# A helical minibinder for a MarR-family regulator

The site on this MarR-family transcriptional regulator from Actinomycetes posed a problem of mixed chemistry. Along its mostly helical surface, small alanines and prolines lay among long, charged arginines and glutamates. A binder had to cover the nonpolar patches while leaving the charges with water or a suitable partner.

Target sequence: MAESAQPGDSPGFLPNQAVLALNGAQDRALAPLGVTGAQWTVIYLLHEERARTVNDLARALGTDSGATSRLVGRLVDKGLVVRDGEPGATRRTPLALSAEARQRYPRMRATVAATLAGLTEGIPARSLVQLGDTLKTIIDNAGRPSTAAGEQETRP

Starting binder, 88 residues: MSKEELNEAANRALTEALDLIEEIMAQGNLSEEIWKIIAKLMRLAAALVEAMDKKDKEKIEKLMKEMRETMKKLKEVVEEEEEEEAER

Co-folded model of the target and the binder:
Amino acid sequence: MAESAQPGDSPGFLPNQAVLALNGAQDRALAPLGVTGAQWTVIYLLHEERARTVNDLARALGTDSGATSRLVGRLVDKGLVVRDGEPGATRRTPLALSAEARQRYPRMRATVAATLAGLTEGIPARSLVQLGDTLKTIIDNAGRPSTAAGEQETRP
Amino acid sequence: MSKEELNEAANRALTEALDLIEEIMAQGNLSEEIWKIIAKLMRLAAALVEAMDKKDKEKIEKLMKEMRETMKKLKEVVEEEEEEEAER
């Protein structure tokens, strides 16, 4: 009874706790570079051209546009993001990384990668592959419209 | 080498190392030896970032050289394992 599965051991709770731990580690590792993990994510999304506006970033971050606008504003104040458009910035004004941010990007990227390597130290490669496959399966199941076994799929 | 040129060279080394790591990780089915070399390369990259922050020119140059050597070894081990798999 006491050793039965606890809410803290469930596949619904542990992934969230792992994300929180990862986010904390990233914040600490990025602090000497003058950015938070959230600021890094904005820089990453702009660098990879996966977002171009505050609205795009809000969608990708899963946060409201007001909070996202303030986060972007701090990056503009730091000289890392620029508004690439007309005066009178809006949430649809295109954003770009400054030359300074592009120059600093490799160091931030390396710091993030090293943090992940440290968090996975001592975990066998096979276990990391299995974790990836398991997480992908959970994500895929979450995108399916029904709970039924569904139609048999015979090809990738 | 000027301070700007050294900084640009270091940034290029970081980019090349991380691009290589991502390319190799995308292949999947990585051996324990390959994972250990990747982990070393990531630790060297972190050390290079710290040396750049401290503007320690001698350490920056040393770390870039060590990263280049580690990248070369990584490519060699990957190629060797691909050849062994193809011969089976």

All structures and effects on binding described here were computed, and none has been tested by experiment.

In the starting model, binder helix 1 laid L14 and L18 across the target's P106, R107, R109 and A110, and paired D19 and E22 with R109. From binder helix 2, V49 and M52 met target R107, M42 covered A113 and A117, and E32 and W35 reached A125. Every substitution was made in the binder, and each variant was compared with the reference, the best design up to that point.

## The start of binder helix 2

E32R was predicted to impair binding. The glutamate had rested against target A125, whereas the arginine found no lasting partner. With target R126 next door, a positive side chain may have been repelled from this end of the site.

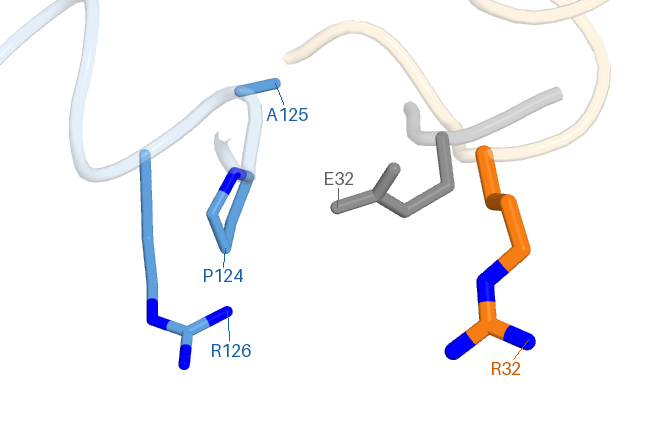
E32R near target P124, A125 and R126, with the old side chain in gray, the new one in orange and the target's residues in blue. Here and below, any dashes link polar atoms that lie close in one sampled model; the text goes by what most predictions agree on, which may be fewer bonds.

## The middle of binder helix 1

Between the reference and the L18D variant, the reference was by far the better predicted binder. L18 had covered target R109 and A110, and with aspartate the binder could no longer be placed with confidence. Although an acid might seem a good match for arginine, this position probably needed a hydrocarbon surface to lie against the alanine and the arginine's stem. Burying a charge there would carry a steep cost in lost hydration.

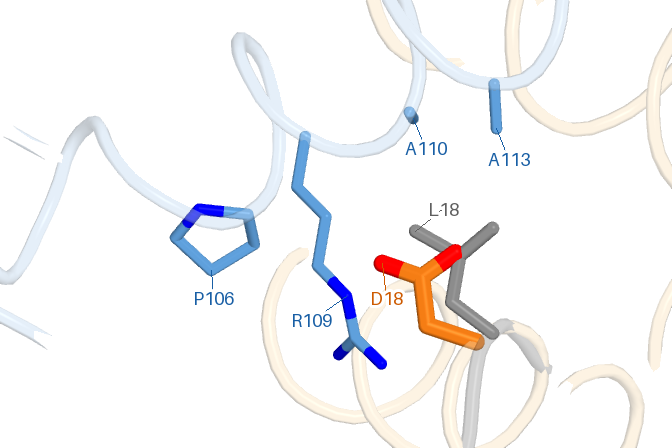
L18D laid onto the earlier design's pose, with target P106, R109, A110 and A113.

For T15V, the computed effect on binding was unfavorable. Threonine had only grazed target P106 and R109. Valine, with a methyl in place of the hydroxyl, settled against P106, but binder W35 lost its contact with the distant target A125. The local gain may have come with a shift in how the whole binder sat.

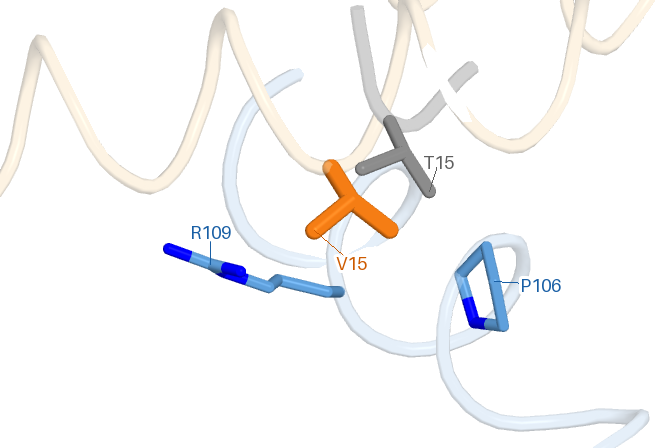
T15V beside target P106 and R109.

## Binder helix 2, from target R107 to E121

M52Q was expected to improve binding, and it became the reference. Both side chains lay against target R107, so the contacts did not explain the gain. A polar amide may have suited the charged neighborhood better than methionine, although no new hydrogen bond appeared.

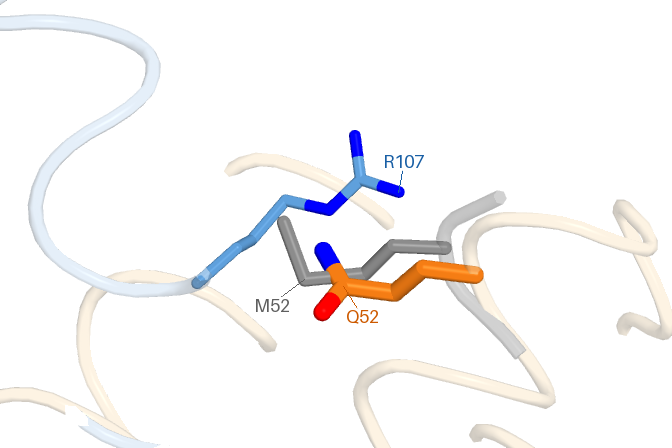
M52Q beside target R107.

R43K made no appreciable difference to predicted binding. Arginine had no steady partner in this reference, while lysine formed a salt bridge with target E121. Exposed ion pairs often yield little because water already stabilizes both charges, which may be why this one brought no benefit. R43 was retained.

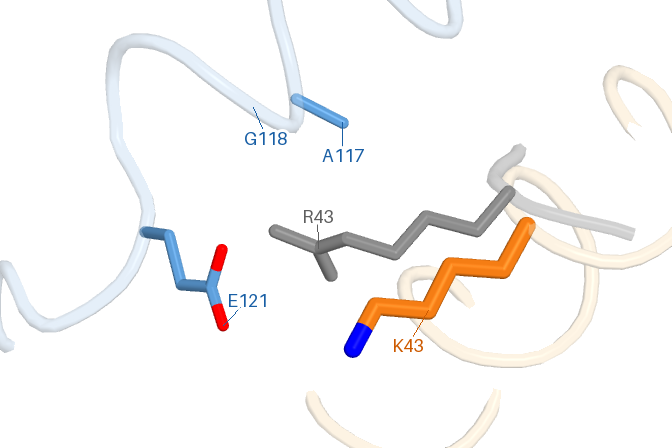
R43K with target A117, G118 and E121.

Of the reference and the A39K variant, the variant was the better binder in the models, and it was carried forward on top of M52Q. Neither alanine nor lysine held a steady contact with the target, but binder L30, in a loop, now touched target A125. Any benefit was presumably indirect, perhaps through the seating of that end of the binder.

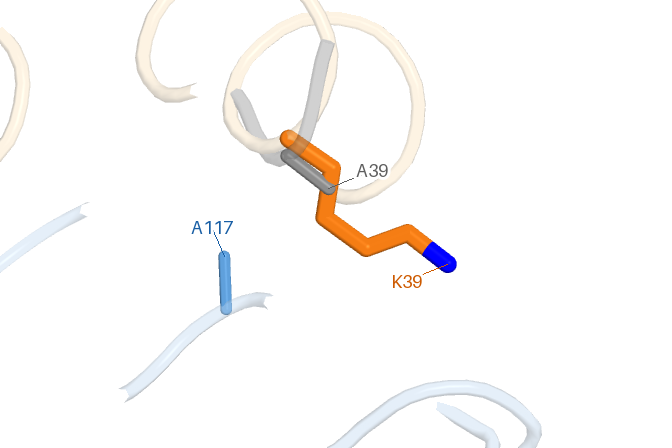
A39K near target A117.

## Binder helix 1 and the target's arginines

For N11D, the computed effect was neutral, and the reference stood. Asparagine had made a hydrogen bond to the backbone of target Q103. Aspartate lost that bond, stayed against P106 and formed a salt bridge with R107, so one polar interaction may simply have replaced another. The backbone of binder L18 also gained a hydrogen bond to target R109.

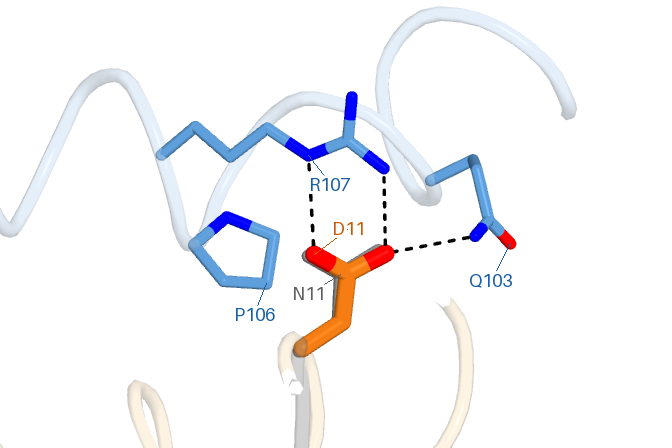
N11D with target Q103, P106 and R107.

E22D was expected to leave binding as it was and was not kept. The shorter acid preserved the salt bridge with target R109, suggesting that either length could reach this flexible partner. The L18 backbone bond appeared here too, again without a net gain.

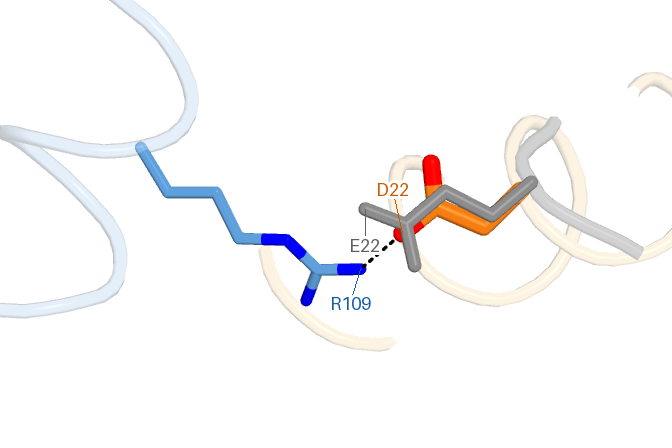
E22D beside target R109.

## The two ends of the interface

E22D+E32Q+E83R did not move predicted binding, so the reference stayed. D22 still paired with target R109, and the L18 backbone bond recurred. In this reference, binder E32 lay against target P124 and A125 and made a hydrogen bond to the A125 backbone. Glutamine kept the bond but gave up the packing. Position 83, in binder helix 3, had no steady target contact with either charge.

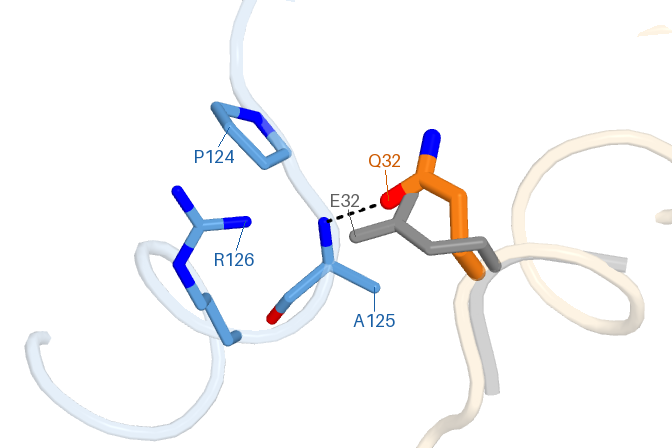
E32Q, one of the variant's substitutions, with target P124, A125 and R126.

Neither the reference nor M1P+E33R+Q52M came out ahead as a predicted binder, and the substitutions were dropped. Binder positions 1 and 33 had no steady target contact before or after, methionine met target R107 just as glutamine had, and the L18 backbone bond formed again. Restoring methionine might have been expected to undo the earlier gain. Either the accompanying changes offset it, or glutamine's advantage depended on the rest of the sequence.

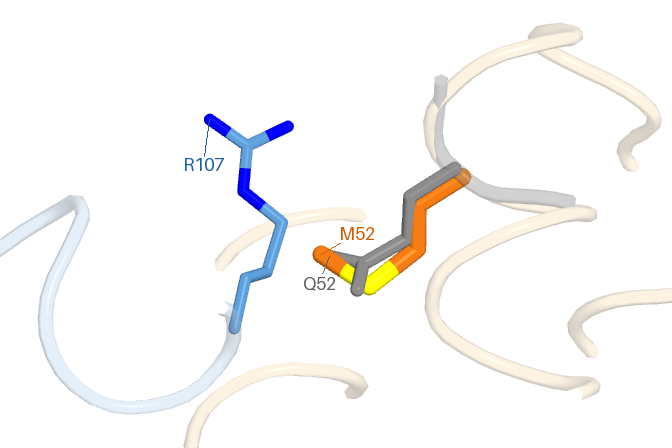
Q52M, one of the variant's substitutions, beside target R107.

## The edges of binder helix 2

For R43K, now tried with K39 present, the computed effect was neutral and arginine stayed. In this reference R43 already formed a salt bridge with target E121, and lysine did the same. Either positive side chain appeared able to serve.

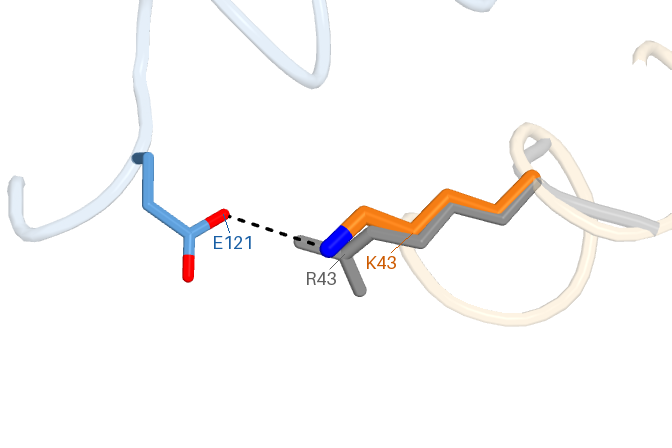
R43K beside target E121.

E32Q alone was expected to leave binding unchanged and was not adopted. Glutamine kept the contact with target P124 and the hydrogen bond to the A125 backbone, but no longer packed against A125. The L18 backbone bond was present again. Taken with E32R, this suggested that position 32 could do without a negative charge, whereas a long, positive side chain suited it poorly.

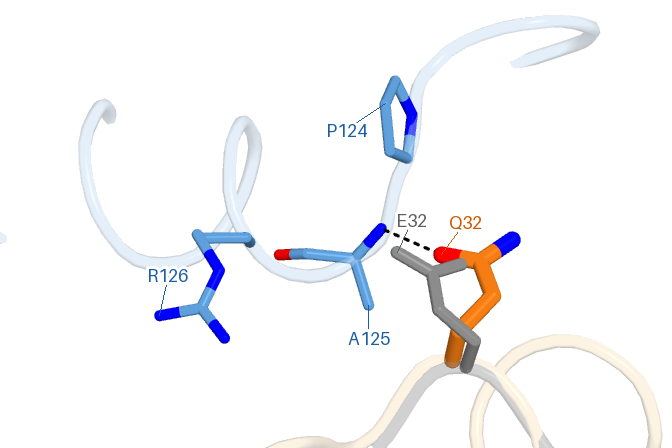
E32Q with target P124, A125 and R126.

## The face and flanks of the two binder helices

V49Y was predicted to impair binding severely. Tyrosine still touched target R107, as valine had, but binder L14 lost its contact with that arginine and binder N11 lost its hydrogen bond to the target Q103 backbone. The ring was probably too bulky for this spot and displaced helix 1. The L18 backbone bond appeared even here, making it a poor guide to the outcome.

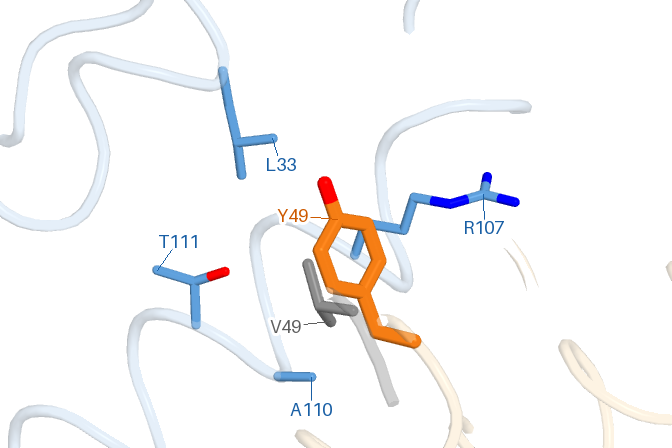
V49Y among target L33, R107, A110 and T111.

Of the reference and R43K+A46G+R88N, the variant was the better predicted binder and became the new reference. K43 kept the salt bridge with target E121 and also lay against A117. Binder A46 had only brushed target A114, while glycine lightly touched both A110 and A114. Position 88, at the binder's end, had no steady target contact in either form.

Elsewhere, binder E32 gained a hydrogen bond to the target R126 backbone, and the L18 backbone bond formed. Against these gains, binder N11 lost its bond to target Q103, and binder E22 came close to the like-charged target E48. Removing a methyl at position 46 may have let the helices approach more closely. However, R43K alone had been neutral and the other two substitutions were never isolated, so the gain could be credited only to the set.

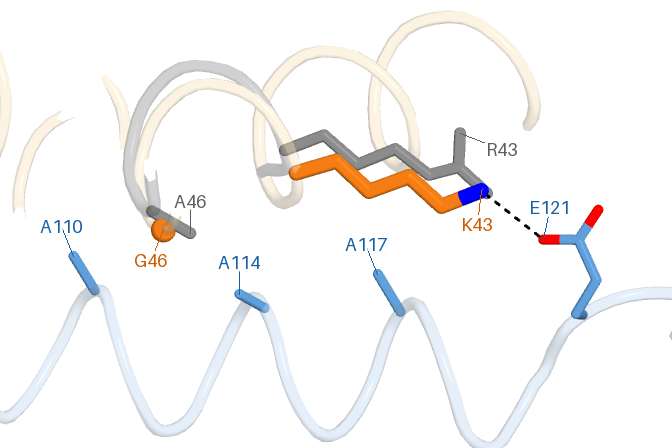
R43K and A46G with target A110, A114, A117 and E121.

For M25L, the computed effect was neutral, and methionine stayed. Neither side chain at this helix 1 position made steady contact with the target, consistent with a conservative hydrophobic exchange away from the interface.

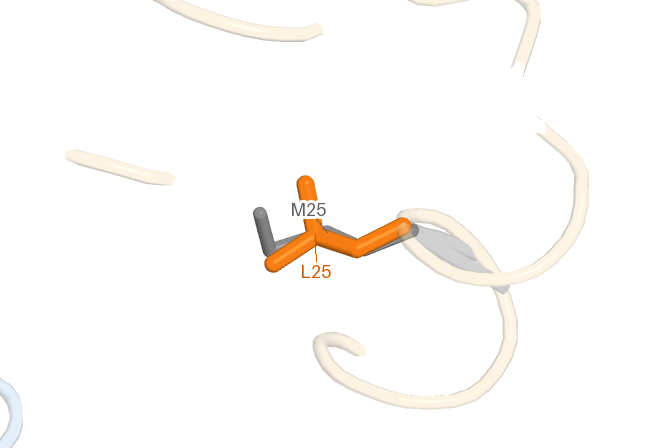
M25L, with no target residue close enough to be drawn.

## The overall interface

The best design carried A39K+R43K+A46G+M52Q+R88N. It was predicted to bind far better than the starting design, and its interface was modeled with confidence.

Final sequence: MSKEELNEAANRALTEALDLIEEIMAQGNLSEEIWKIIKKLMKLAGALVEAQDKKDKEKIEKLMKEMRETMKKLKEVVEEEEEEEAEN

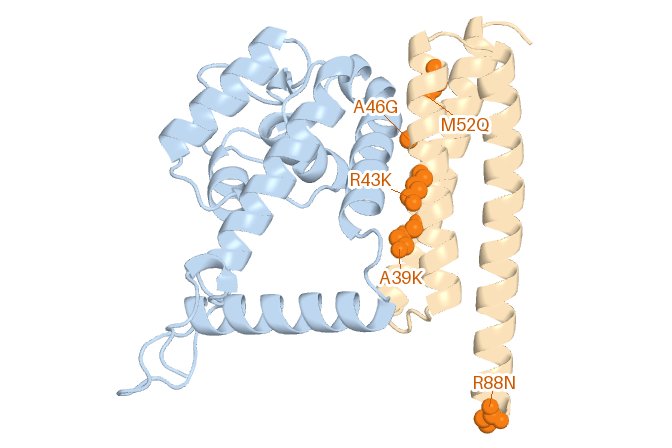
The final complex, with the target in pale blue, the binder in pale orange and the side chains that differ from the start as orange spheres.

The predictions favored a nonpolar center, with binder L14 and L18 over the target's P106–A110 stretch, M42 over A113 and A117, and a compact residue such as V49 against R107. At the far end, binder L30 and W35 covered target A125, with W35 also touching L128 and bonding to the I123 backbone. Of these positions, only 18 and 49 were probed directly.

The polar rim was more tolerant. Binder D19 and either acid at 22 paired with target R109, either lysine or arginine at 43 with E121, and glutamate or glutamine at 32 with the backbone around A125. Asparagine and aspartate both served at 11. The models also favored K39 and, depending on context, Q52, while G46 was supported only as part of a combination.

The predictions argued most strongly against aspartate at binder position 18 and a bulky ring at 49, and also against arginine at 32 and valine at 15. An added salt bridge or hydrogen bond was not enough to improve predicted binding, so substitutions were best judged by their effect on the whole interface.